# Fitting a nanobody to a Spo0A homolog

This site poses a problem of mixed chemistry: a binder must cover exposed hydrophobic side chains while accommodating the aspartates and polar backbone groups among them. The target is the stage 0 sporulation protein A (Spo0A) homolog from Eubacterium, and the binder is a nanobody of 113 residues.

Target sequence: MLTIGICDDQVEIIDDLVERLENWAAIQGIPLQVRTYTRGLDLLEDYQGIDLLFLDMKMPGGDGGPIAREIKREDPLLPIVFITAFTQYMRMALDIHAFGFLDKPIAQKAIDDMMSDFLHYQGAQGGEALPFKTKDGLRMIYPKDILYFERQHRAIYLVMSAERFWINIPTLSAVMDQMADHGFYQIHRSYIISLKHIVRIQRETVLLENGTSLPLAKGRAAEFRQVYMGQMEKGW

Starting nanobody: QVQLQESGGGLVQPGGSLRLSCAASGTIFRFNIMGWYRQAPGKERELVASIISSGLSYYAESVEGRFTISRDNVKNTLYLQMNSLKPEDTAMYYCRDDFYDSWGQGTQVTVSS

All structures and outcomes are computed rather than measured, with shifts in binding reflecting how a structure prediction model rates each interface. Numbering is sequential along each chain and follows no antibody scheme.

At the start, the binder's CDR1 loop lies against target Asp113, Asp117 and the strand around Phe101. CDR2 meets target Thr87 and Met90, and CDR3 follows the target loop around His97. Each mutant is made from the baseline, the best design so far.

## Ser57→Ala and Asp98→Phe

What happens with alanine at 57 in CDR2 and phenylalanine at 98 in CDR3?

Result: The mutant scores far below the baseline, and the model cannot place it reliably. Binder Asp98 touches target Leu94 and hydrogen-bonds to the backbone of target His97, while binder Ser57 only grazes the site. Losing the polar side chain at 98 may matter, but neither change is isolated.

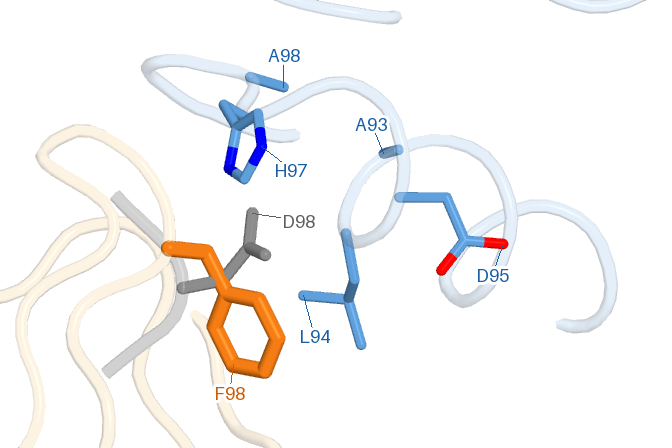
Asp98→Phe near target Leu94, Asp95 and His97, with the old side chain gray, the new one orange and target residues blue. In every panel, a dashed line is a polar contact in that particular model; only those that persist from model to model count as bonds in the text.

## Tyr58→Phe and Asp98→Leu

How does removing the hydroxyl at 58 combine with leucine at 98?

Result: Computed binding goes down sharply, leaving no dependable pose. Phenylalanine keeps the ring that binder Tyr58 rests on target Arg91, whereas leucine cannot reproduce the aspartate's side-chain hydrogen bonding. Chemistry makes position 98 the likelier cause, though either could contribute.

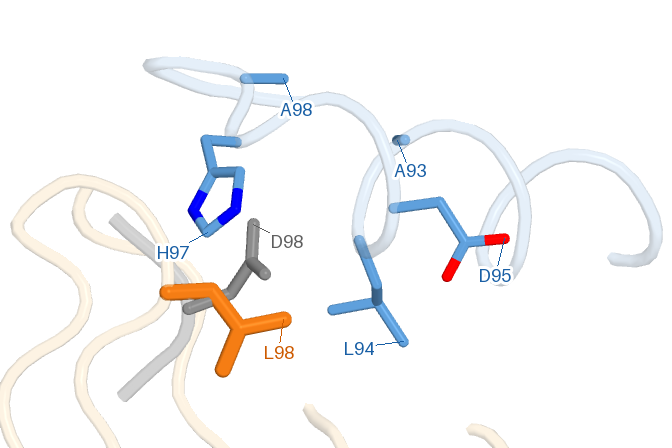
Asp98→Leu beside target Leu94, Asp95 and His97.

## Asn32→Leu and Tyr58→Ala

What follows from leucine at 32 in CDR1 and alanine at 58 in CDR2?

Result: The pair is predicted to weaken binding greatly. In the baseline, binder Asn32 brushes target Phe99 and Gly100, and binder Tyr58 meets target Arg91. The mutant's placement is too uncertain for contacts to explain the loss.

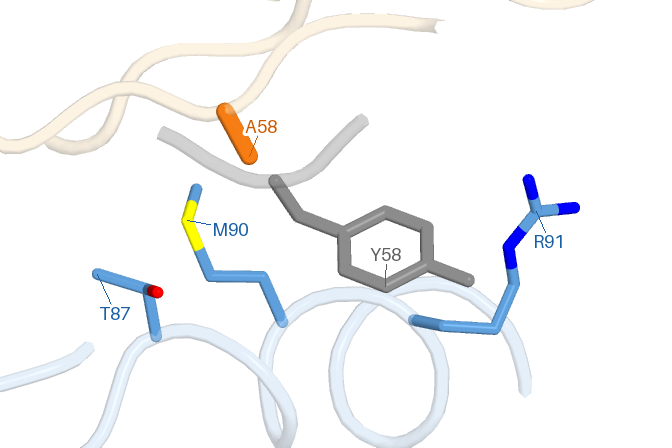
Tyr58→Ala with target Thr87, Met90 and Arg91.

## Ser57→Gln and Phe99→Tyr

How does the binder fare with a longer side chain at 57 and an added hydroxyl at 99?

Result: It scores far below the baseline, with no trustworthy pose. Binder Phe99 in CDR3 nestles against target Ala98, Phe99 and Tyr121, a largely nonpolar patch where a hydroxyl may be costly to bury. Glutamine at the edge of the interface could also be responsible.

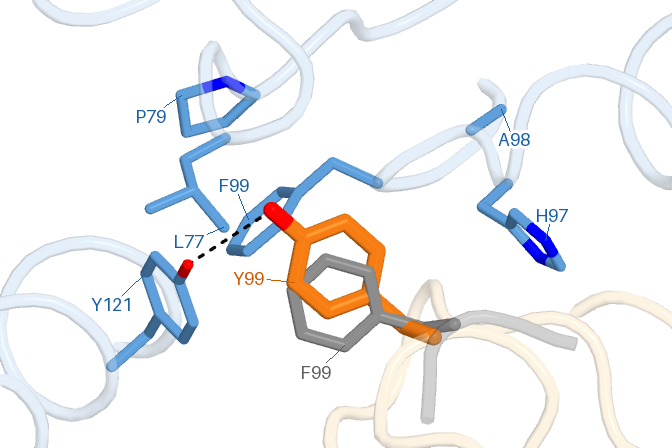
Binder Phe99→Tyr among target Ala98, Phe99 and Tyr121.

## Ile28→Val

What does trimming one carbon from this CDR1 side chain do?

Result: Computed binding goes up, and Val28 joins the baseline. Neither isoleucine nor valine keeps a consistent contact with the target. Elsewhere, binder Ser54 gains a hydrogen bond to target Asp103, so the effect may be indirect, through how the loops settle.

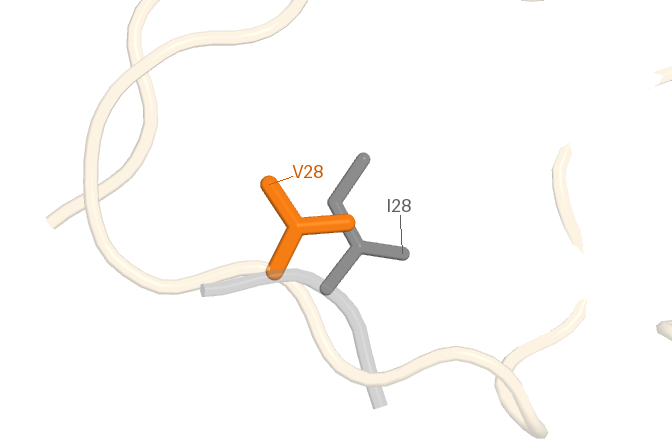
Ile28→Val, with the old binder laid onto the new pose and no target residue close enough to draw.

## Leu56→Arg

How does a positive charge fare at this CDR2 position?

Result: The mutant scores below the baseline, so leucine stays. Binder Leu56 lies against target Thr87 and Met90. Arginine keeps the threonine contact and adds a salt bridge to target Asp103 and a hydrogen bond to the backbone of target Ala85, but leaves the methionine. The polar gains apparently do not repay the lost hydrophobic packing.

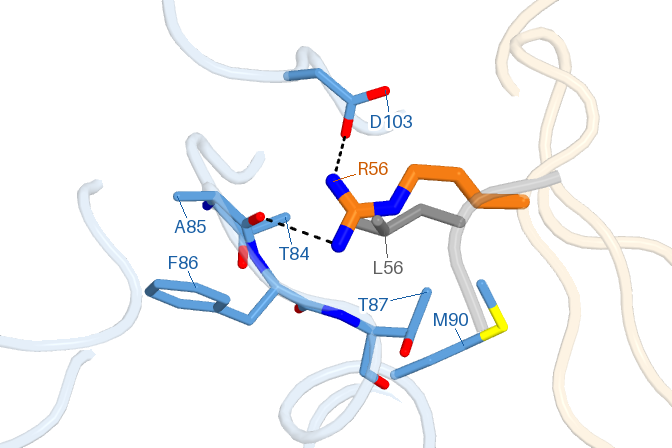
Leu56→Arg near target Ala85, Thr87, Met90 and Asp103.

## Phe29→Leu and Tyr58→Gly

What happens when aromatic rings are removed from both CDR1 and CDR2?

Result: The pair is predicted to strengthen binding, and both changes are kept. Binder Leu29 still contacts target Phe99 and Asp117 but gives up Tyr121. Binder Gly58 loses target Arg91 and only skims Met90.

Meanwhile, binder Thr27 gains packing against target His120 and Ala124, as does binder Ile52 against target Met90. Smaller residues may let their neighbours settle closer, though neither change can be credited alone.

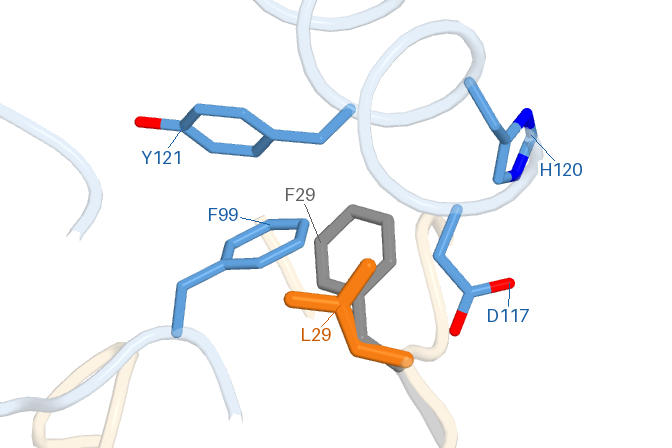
Phe29→Leu beside target Phe99, Asp117, His120 and Tyr121.

## Ser53→Gly and Leu56→Ile

How does CDR2 respond to glycine at 53 and isoleucine at 56?

Result: This mutant scores above the baseline and replaces it. Binder Ile56 contacts target Thr87 and Met90, where the preceding baseline's leucine reaches only the methionine. Binder position 53 loses a faint contact with target Phe101, and packing also lapses between binder Phe31 and target Asp117, and between binder Asp98 and target Leu94. Isoleucine's shape, glycine's backbone freedom or both could account for the gain.

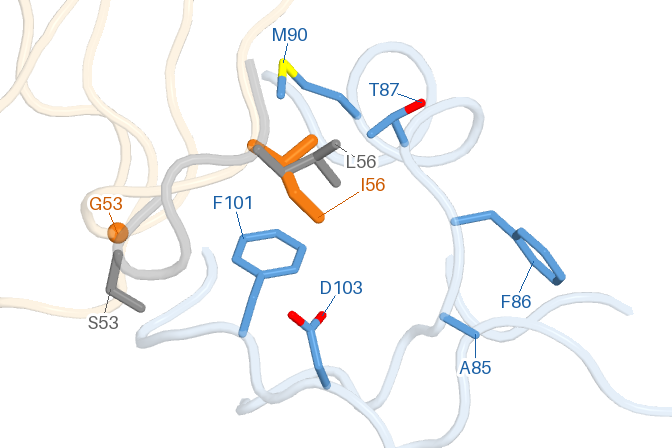
Leu56→Ile and Ser53→Gly with target Thr87, Met90 and Phe101.

## Arg30→Tyr and Asn32→Ser

What is the effect of tyrosine at 30 and serine at 32 in CDR1?

Result: Computed binding drops steeply, and no reliable complex emerges. Binder Arg30 forms salt bridges with target Asp113 and Asp117, which neutral tyrosine cannot replace. That is a plausible cause, but binder Asn32 may matter despite its light contacts, since both mutants that replace it fall far.

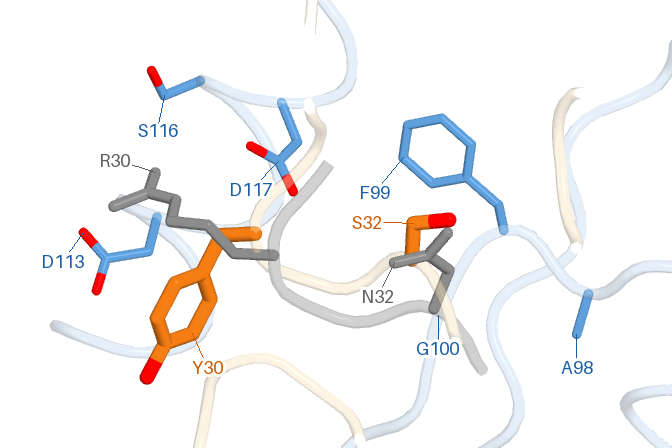
Arg30→Tyr and Asn32→Ser near target Phe99, Gly100, Asp113 and Asp117.

## Phe31→Asp

What does exchanging this CDR1 ring for a carboxylate do?

Result: This single change is predicted to weaken binding greatly, and the pose becomes uncertain. Binder Phe31 sits against target Gly100, Leu102, Asp113 and Met114, with its backbone hydrogen-bonded to that of target Phe101. Aspartate probably both forfeits the hydrophobic packing and brings negative charge toward an acidic helix.

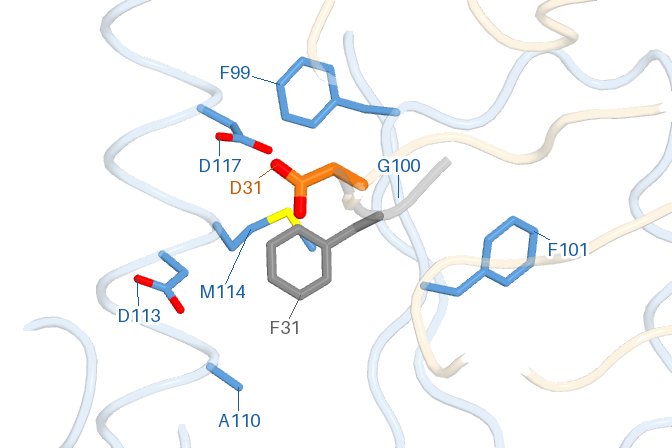
Phe31→Asp laid onto the earlier design's pose, near target Phe101, Asp113, Met114 and Asp117.

## Phe31→Tyr and Phe99→Trp

How do larger aromatics fare at 31 and 99?

Result: The mutant scores below the baseline. Both keep most of their contacts, with binder Tyr31 also reaching target Ala110 and binder Trp99 adding target Pro79 and His97. However, binder Ile33 leaves target Phe101, and binder Arg96 loses its salt bridge to target Asp95. The extra bulk may disturb the surrounding fit.

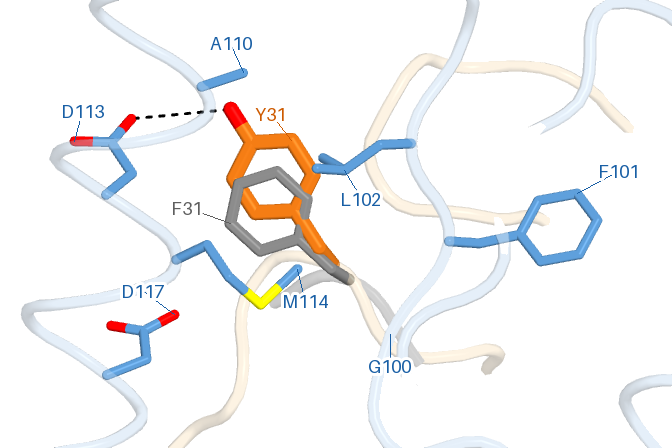
Phe31→Tyr among target Leu102, Ala110, Asp113 and Met114.

## Ser50→Tyr and Asp98→Glu

What comes of a ring at 50 in CDR2 and a longer acid at 98?

Result: Computed binding goes down. Binder Tyr50 presses on target Met90, which serine hardly reaches. Binder Glu98 contacts target Leu94 but lacks aspartate's hydrogen bonds to the backbone of target Asp95 and His97, and binder Arg30 loses some contact with target Asp113. Length may matter at 98, although the tyrosine could share responsibility.

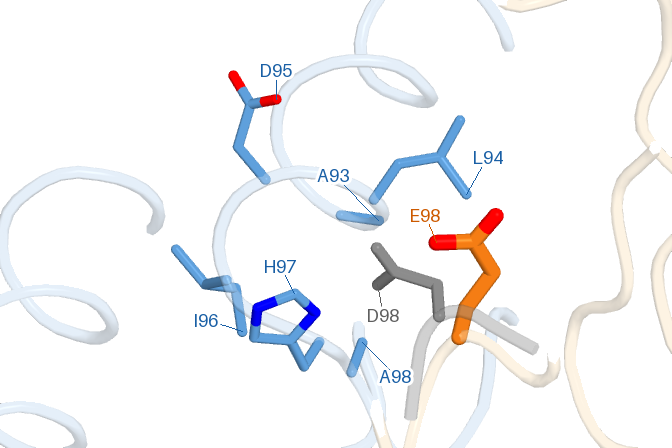
Asp98→Glu beside target Leu94, Asp95 and His97.

## Ile56→Thr and Tyr100→Asp

What happens with smaller, more polar residues at 56 in CDR2 and 100 in CDR3?

Result: The mutant lands far below the baseline. Binder Thr56 keeps target Thr87 but trades Met90 for Phe86. Binder Asp100 loses the tyrosine's contact with target Tyr121, and binder Thr27 comes away from target His120, Tyr121 and Ala124. Reduced packing at both ends of the site probably explains the drop.

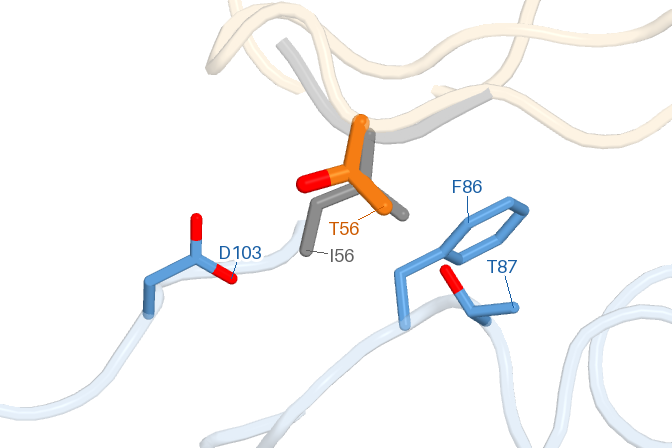
Ile56→Thr near target Phe86, Thr87 and Asp103, with the old binder laid onto the new pose.

## Ser57→Thr and Asp98→Phe

How does phenylalanine at 98 fare on this baseline, paired with threonine at 57?

Result: The pair is predicted to weaken binding. Binder Phe98 rests on target Leu94 and retains the hydrogen bond from its own backbone to target His97. The aspartate's side-chain bonds disappear, as does the salt bridge from binder Arg96 to target Asp95. Binder Thr57 makes no lasting contact, but an indirect contribution remains possible.

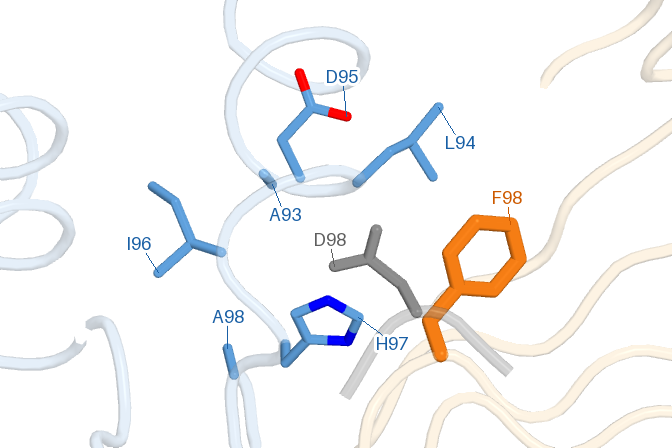
Asp98→Phe with target Leu94, Asp95, Ile96 and His97.

## Phe31→Tyr and Asp98→Ser

What do hydroxyl-bearing side chains do at 31 and 98?

Result: Together they score below the baseline. Binder Tyr31 again gains target Ala110 and loses Gly100. Binder Ser98 touches target Leu94, and its side chain bonds to the target backbone at Ala98 instead of Asp95 and His97. The salt bridge from binder Arg96 is lost too, so the new contacts seem a poor exchange for the old.

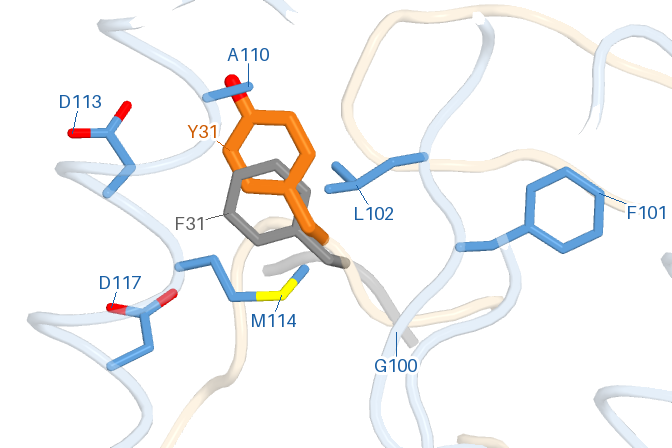
Phe31→Tyr near target Gly100, Leu102, Ala110 and Met114.

## Ser57→Thr

What does an extra methyl group at 57 do by itself?

Result: Computed binding goes down, and serine stays. Both residues only graze target Met90, so local contacts do not explain the outcome. Farther away, binder Asp98 gains packing on target Leu94, while binder Arg96 and Asp98 lose their bonds to target Asp95. Since a change at 57 alone carries a cost, the losses in mutants altering both 57 and 98 cannot be assigned wholly to 98.

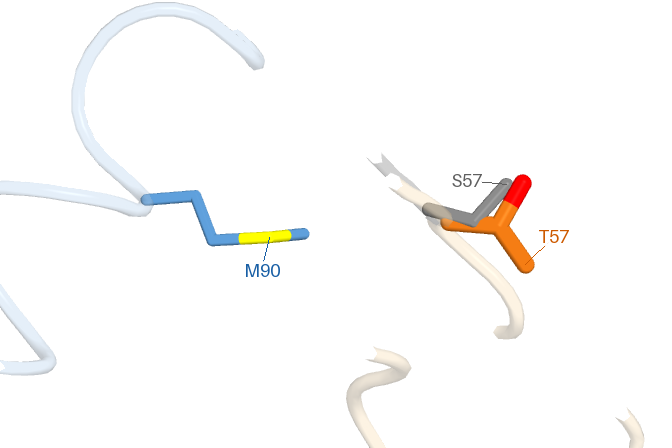
Ser57→Thr beside target Met90.

## The resulting design

The best design carries Ile28→Val, Phe29→Leu, Ser53→Gly, Leu56→Ile and Tyr58→Gly. It scores far above the starting nanobody, and its interface is predicted with confidence.

Final nanobody: QVQLQESGGGLVQPGGSLRLSCAASGTVLRFNIMGWYRQAPGKERELVASIIGSGISGYAESVEGRFTISRDNVKNTLYLQMNSLKPEDTAMYYCRDDFYDSWGQGTQVTVSS

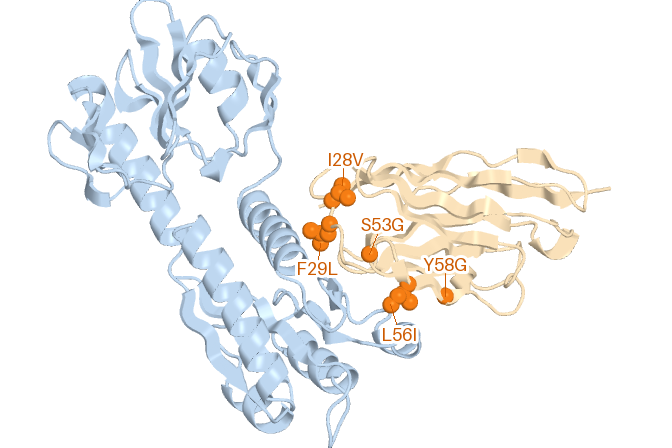
The whole final complex, with the target pale blue, the binder pale orange and side chains that differ from the start as orange spheres.

## What this target wants from a binder

In CDR1, the predictions favor phenylalanine at 31 against target Leu102 and Met114, next to arginine at 30 facing target Asp113 and Asp117. Binder Ile33, Ile52 and Ile56 supply aliphatic cover for the patch formed by target Met90, Leu94 and Phe101. Around target Tyr121, the favored design places binder Thr27 and the aromatic Phe99 and Tyr100.

The target loop at Asp95 and His97 appears to prefer polar partners, with binder Arg96 forming a salt bridge and the short Asp98 bonding to backbone. The evidence at binder positions 30, 98, 99 and 100 comes only from paired changes, and that at 27, 33, 52 and 96 from contacts alone.

The predictions also favor smaller binder residues at 28 and, within paired changes, at 29, 53 and 58, while keeping Ser57 and probably Asn32. They disfavor an acid at 31, arginine at 56 and, less certainly, threonine at 56 or larger aromatics at 31 and 99. On this surface, a new contact is worth weighing against those it displaces.